Researcher: This site on bacterial acyl carrier protein mixes acidic side chains with exposed hydrophobic ones, so a binder must cover greasy surface while accommodating negative charge. How does a nanobody manage both? Residues are numbered sequentially along each chain, not by an antibody scheme.

The target is MDRNGLRRELLELLYQDTGQRYEHLEDCVTLREGLGLDSVDLVSLVMQIESRYQIRLDSKELQSVEKVGDLLDLLERKVVASPAARAA

The starting nanobody is QVQLVESGGRLVQTGGSLRLSCAASGDTFSIIILGWFRQAPGKEREFVAAIQSSDGDAYYADSVAGRFTISRDNAKNTVALQMNSLKPEDTAIYYCAAKRYSPGPKGSTYWGQGTQVTVSS

The predicted pose of the binder on its target:
């Protein structure tokens, strides 16, 4: 799974979670201000990501995630580094 | 609209246990996440635990993992937080929260009024 593939799947998860269509998720867009996600939305998104890719995202790893690009960087590390997640 | 009512907050001693409950009523069919947040005096509201309505999968803040357990009774539309090995740092107002699936750009998050938990040394 490459970064553009992860971005497309993140769009799908955001639609499933929020009911909103996002045309583009550029790396510089902030999750809270740019996408309008509140704290509960972010928790829901994290839980969907964990389920989809069969990974765990602890709060320490998420502390530095403010923008779409930060989330994609983290996902690239967790999904590429995990043999089980690569099968998805 | 969804209404959330918390109960069970009280004073307990360090090392003690406490069970909080949150009852959801109203348009609960579309709730996808139920959870708990807390706010200590002078601090921002912080995440504690959440559970997905569909499969009961749970997620915990690092600070409470292993000590707190979130659970859900689907029949009663209730969520509970079992808090064990309580510490003075757990002292806060605990808020129940629900996220409803909502197509389009309208608010989908609901909050209870909170229940006070105080852990004494």
């Amino acid at each position: 799974m490459d970064r553009n593939g992860l971005r497309r799947e993140l769009l799908e998860l955001l639609y499933q979670d929020t009911g909103q269509r996002y045309e583009h998720l550029e790396d510089c867009v902030t999750l809270r201000e740019g996408l309008g996600l509140d704290s509960v939305d972010l928790v829901s998104l994290v839980m969907q990501i964990e389920s989809r890719y069969q990974i765990r995202l602890d709060s320490k790893e998420l502390q530095s995630v403010e923008k779409v690009g930060d989330l994609l960087d983290l996902l690239e590390r967790k999904v590429v580094a995990s043999p089980a997640a690569r099968a998805a | 609209q969804v209404q959330l009512v918390e109960s069970g907050g009280r004073l307990v001693q360090t090392g003690g246990s406490l069970r909080l409950s949150c009852a959801a009523s109203g348009d609960t069919f579309s709730i996808i996440i139920l959870g708990w947040f807390r706010q200590a005096p002078g601090k921002e509201r912080e995440f504690v635990a959440a559970i997905q309505s569909s499969d009961g999968d749970a997620y915990y803040a690092d600070s409470v993992a292993g000590r707190f357990t979130i659970s859900r009774d689907n029949a009663k539309n209730t969520v509970a937080l079992q808090m064990n090995s309580l510490k003075p740092e757990d002292t806060a107002i605990y808020y129940c929260a629900a996220k409803r699936y909502s197509p389009g750009p309208k608010g989908s998050t609901y909050w209870g009024q909170g229940t006070q938990v105080t852990v004494s040394s």

Modeller: Every structure and outcome here is computed, with a predicted interface score standing in for measurement. Initially, binder F37, F47 and W111 cover the target's S39, V40 and V43, while binder Q52 and Y59 meet target M47. In CDR3, K99 forms a salt bridge with target D41. The best design so far serves as the template for each trial.

Researcher: What does I51L/D57Y do in CDR2?

Modeller: The score is essentially unchanged, so the template stays. Binder position 51 only grazes target M47 with either side chain. The new tyrosine packs against target E50 and hydrogen-bonds to it, without evident benefit.

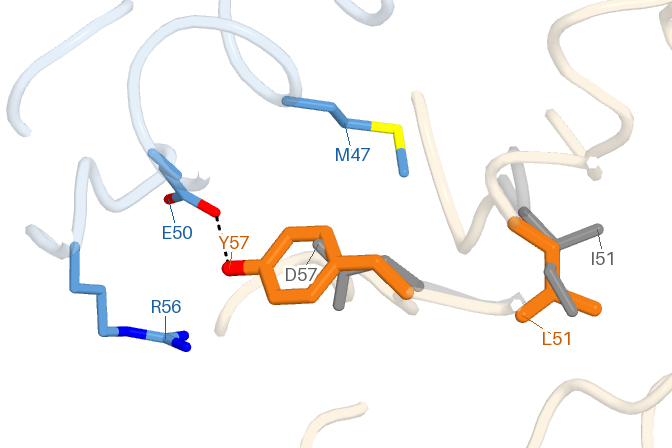
I51L/D57Y near target M47, E50 and R56, with old side chains gray, new ones orange and target residues blue. Only one of the repeated predictions is pictured each time, with dashes for its possible hydrogen bonds; some don't hold up in repeat predictions, and the text doesn't count them.

Researcher: And A97Y/P103R/T109F in CDR3?

Modeller: It underperforms badly in silico and is dropped. No reliable pose emerges. In the template, binder A97 and T109 lie by target V40, and T109 hydrogen-bonds to target D38. Phenylalanine cannot make that bond, and the aromatic rings may crowd the site, but no substitution is isolated.

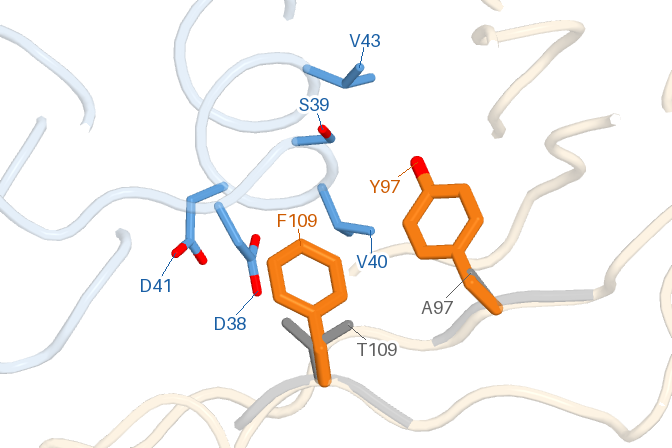
A97Y and T109F laid onto the template's pose, beside target D38, V40 and D41.

Researcher: How about I33T/D57N/A97L?

Modeller: The calculation disfavors it, so the template stands. In CDR1, position 33 trades packing against target S44 for a hydrogen bond, while N57 and L97 remain peripheral. Binder T109 loses its bond to target D38. Either that or the lost packing could matter.

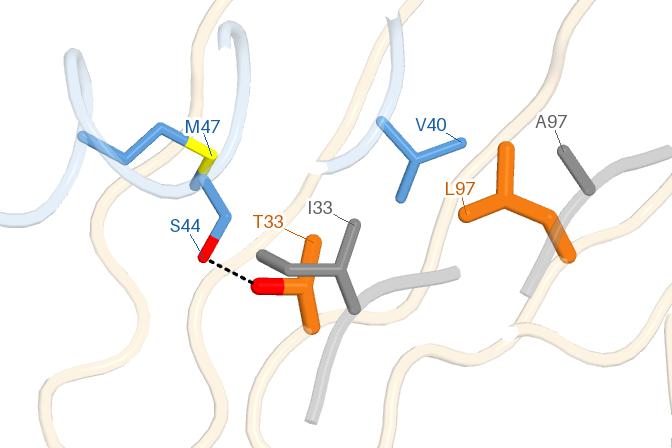
I33T and A97L with target V40, S44 and M47.

Researcher: What about Q52F/P105G?

Modeller: The modelled interface deteriorates, and neither is kept. Phenylalanine rests on target M47 as glutamine does, and binder K99 stops packing against target D41. The ring may fit poorly, or glycine may loosen CDR3.

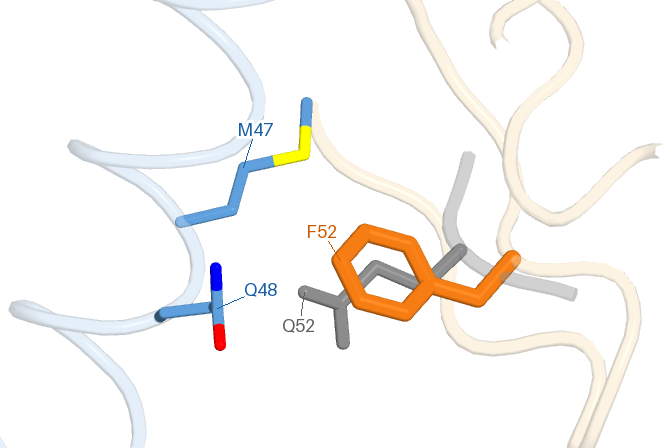
Q52F beside target M47 and Q48.

Researcher: How does A97P/K99S/S102T fare?

Modeller: It is far inferior by the score, with no dependable pose, and is discarded. Serine cannot replace binder K99's salt bridge to target D41 or its long reach across D17, V40 and S44. That is a plausible cause, though proline could also distort the base of CDR3.

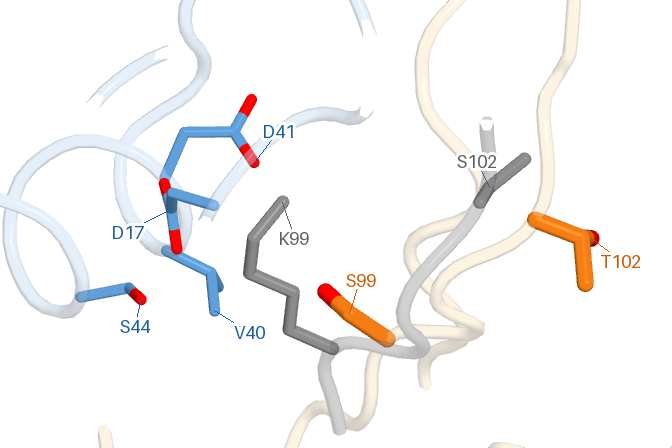
K99S and S102T laid onto the template's pose, with target D17, V40, D41 and S44.

Researcher: And S102D by itself?

Modeller: The calculation is indifferent, so serine stays. It only brushes target T18 and G19, and aspartate makes no lasting contact, which suggests little is at stake here.

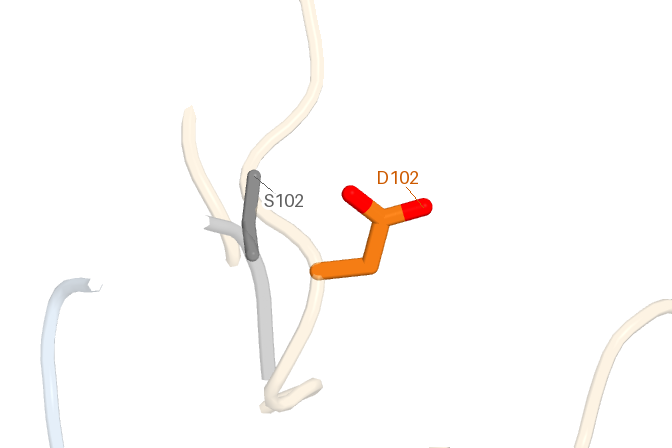
S102D, with no target residue near enough to draw.

Researcher: What happens with P105K/G107T?

Modeller: It outperforms in silico and becomes the template. Binder G107 has no stable contact, whereas threonine packs on target T18, pairs backbone to backbone with it, and hydrogen-bonds to the backbone of D17. Binder K99 adds a salt bridge to D17. K105 stays marginal, so anchoring through T107 seems likelier to matter, though the pair is not separated.

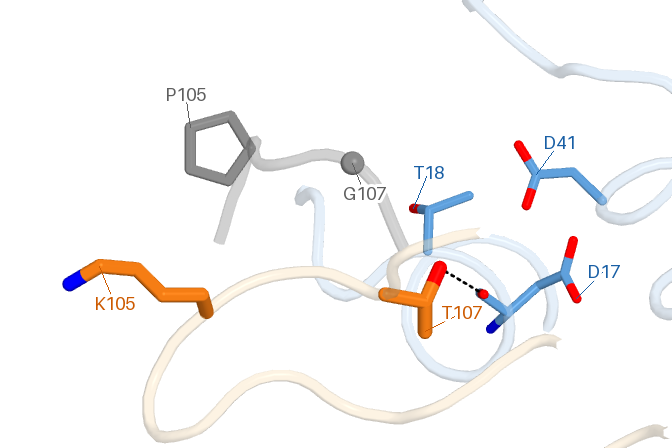
P105K/G107T near target D17, T18 and D41, with the old binder laid onto the new pose.

Researcher: What follows from Y59N/T107A?

Modeller: It is expected to reduce affinity sharply and is set aside. Binder Y59 in CDR2 spans target V46, M47 and E50 and hydrogen-bonds to the backbone of target L57. Asparagine keeps only M47 packing and a bond to E50. A107 retains the T18 contacts but loses the D17 bond. Losing the broad aromatic surface probably hurts, although both substitutions may contribute.

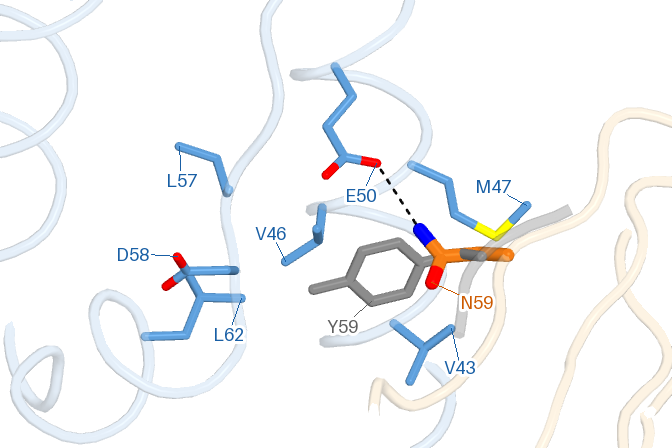
Y59N among target V46, M47, E50 and L57.

Researcher: What does I32K do in CDR1?

Modeller: The score holds level, and isoleucine remains. Lysine reaches target D17 for a salt bridge and a backbone hydrogen bond, but binder K99 loses those same interactions. The lysines apparently exchange a partner.

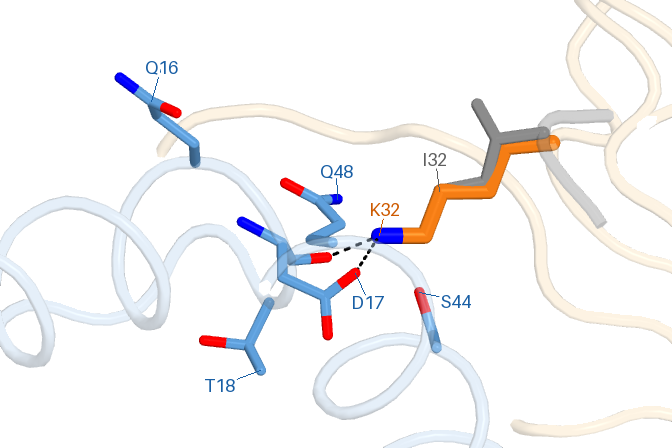
I32K near target Q16, D17 and T18.

Researcher: And F29A, in the same loop?

Modeller: It is neutral in silico and not adopted. Neither side chain holds a contact with the target, which fits that result.

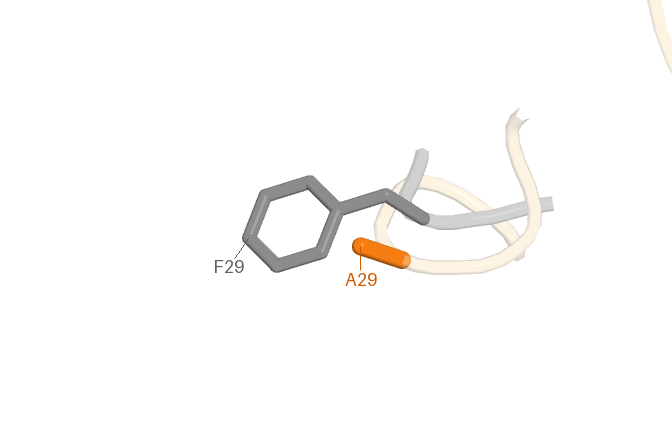
F29A, with no target residue within drawing range.

Researcher: How about Q52M alone?

Modeller: The modelled interface improves, giving a new template. Both side chains pack on target M47, so the contacts alone don't explain it. A flexible, nonpolar methionine may suit that hydrophobic neighbor better than an amide does.

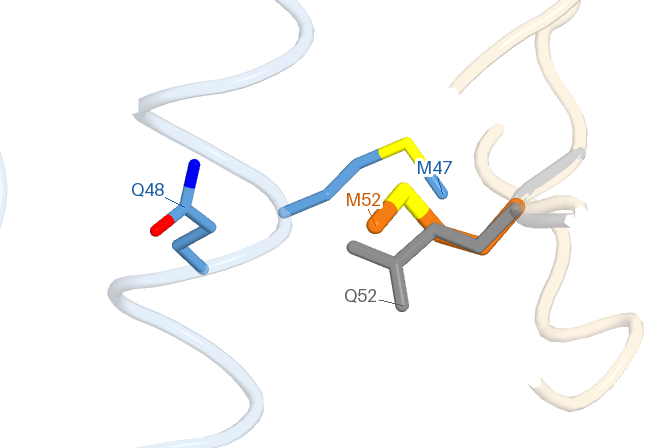
Q52M beside target M47 and Q48.

Researcher: What about K106R in CDR3?

Modeller: It is expected to enhance affinity and is carried forward. Lysine merely packs against target Q20. Arginine hydrogen-bonds to Q20 and the backbone of G36, and forms a salt bridge with D41. The charge is the same, so the gain probably comes from the guanidinium group's reach and its ability to donate bonds in several directions.

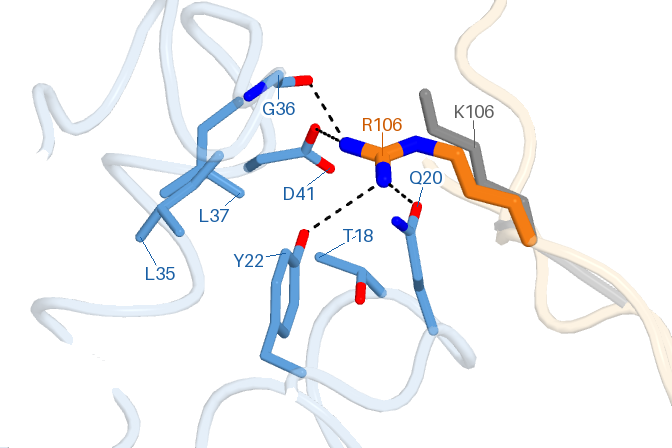
R106 replacing K106 near target Q20, G36 and D41.

Researcher: And M52W/S54D/K105G?

Modeller: It is strongly disfavored by the calculation, leaving the template in place. Tryptophan spreads across target M47 and Q48, while D54 makes no steady contact and G105 stays peripheral. Binder Y59, D62 and R106 lose bonds to the target's backbone at L57, K60 and G36, respectively. A bulky ring may shift the binder, but both aromatic trials at 52 also put glycine at 105, so the cause remains open.

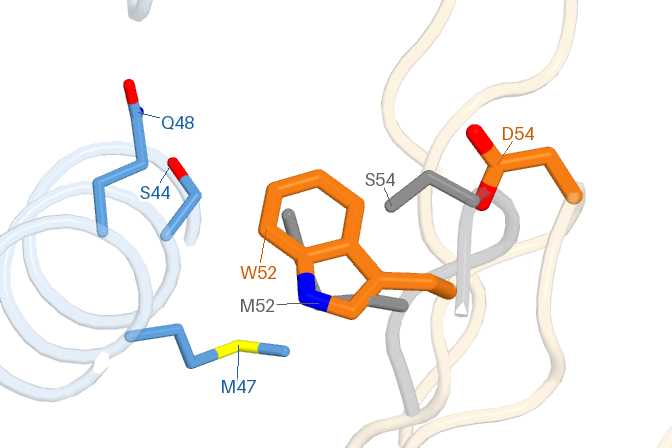
M52W and S54D with target S44, M47 and Q48.

Researcher: What comes of I33L/D55S/A58T?

Modeller: It is superior by the score, and all three enter the template. Leucine keeps the packing on target S44 and gives up M47, S55 has no lasting contact, and T58 only skims M47. The contacts offer no clear explanation. Removing a negative charge might help against this acidic target.

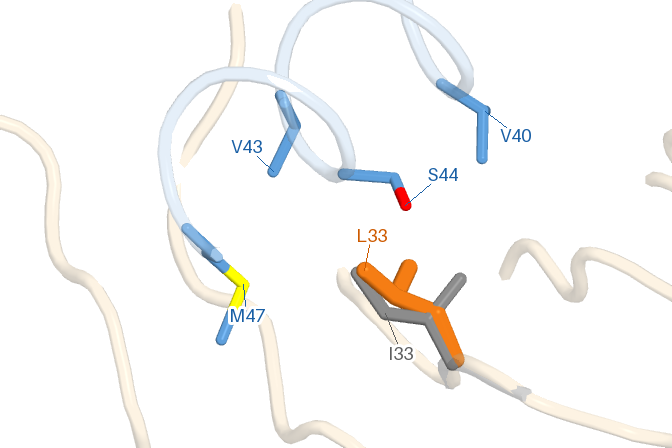
I33L with target V40, V43, S44 and M47.

Researcher: What does I32K do on this template?

Modeller: The modelled interface is about as good as before, so it is not kept. Lysine packs against target D17, which isoleucine only grazes, but forms no salt bridge.

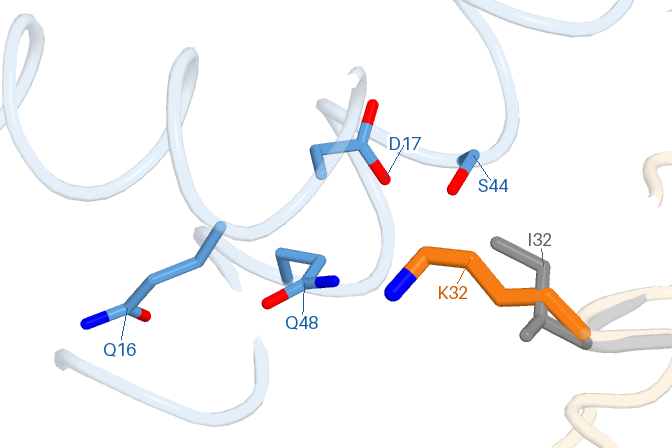
I32K beside target Q16 and D17.

Researcher: And D57N alone?

Modeller: Predicted affinity hardly moves, and aspartate stays. Both residues sit at the fringe of target M47 and S51. Removing a negative charge is therefore not automatically useful.

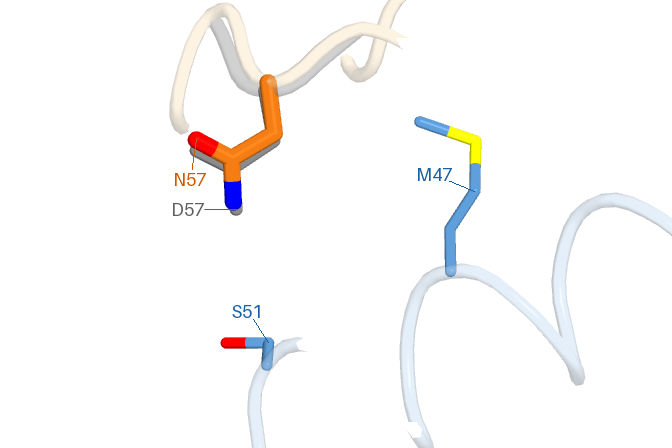
D57N near target M47 and S51.

Researcher: How does T109S compare?

Modeller: It ties in silico, and the template keeps threonine. Serine preserves the hydrogen bond to target D38 and the packing on V40, suggesting that the methyl group is dispensable.

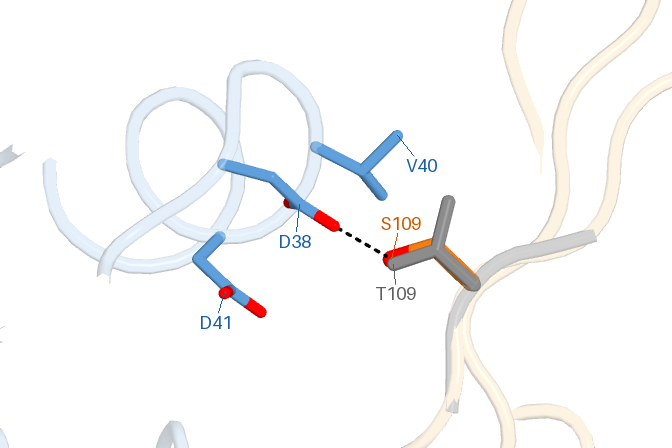
T109S with target D38, V40 and D41.

Researcher: Which design is best overall?

Modeller: The one carrying I33L/Q52M/D55S/A58T/P105K/K106R/G107T. It far outperforms the start in silico, and its interface is predicted with confidence.

Its sequence is QVQLVESGGRLVQTGGSLRLSCAASGDTFSIILLGWFRQAPGKEREFVAAIMSSSGDTYYADSVAGRFTISRDNAKNTVALQMNSLKPEDTAIYYCAAKRYSPGKRTSTYWGQGTQVTVSS

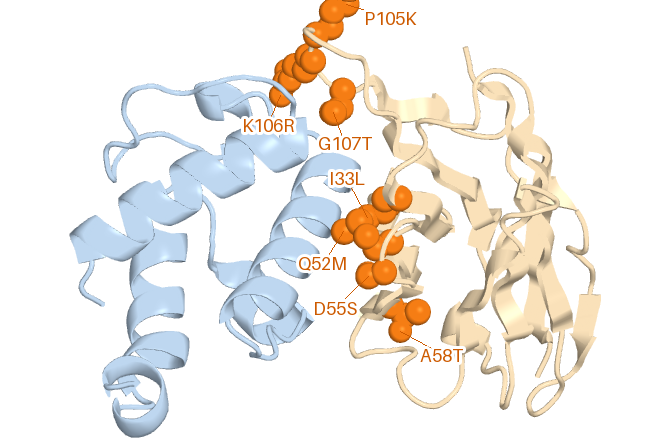
The final complex, with target pale blue, binder pale orange and side chains that differ from the start as orange spheres.

Researcher: So what does this target want from a binder?

Modeller: The predictions favor nonpolar cover along the target's helix from V40 to M47. Binder F37, F47 and W111 supply it, though they are never varied, along with L33, a flexible M52 and an aromatic Y59 that also bonds to the target's backbone. For the acidic patch, they favor binder K99 between target D17 and D41, arginine at 106 reaching D41 and nearby backbone, and a small hydroxyl residue at 109 facing D38. Threonine at 107 appears to secure CDR3 against target T18.

They caution against aromatic bulk at binder positions 52, 97 and 109, glycine at 105, and shortening K99 or Y59, although all of that evidence comes from combined substitutions. Extra contacts at the rim, as at binder positions 32 and 57, bring no predicted gain.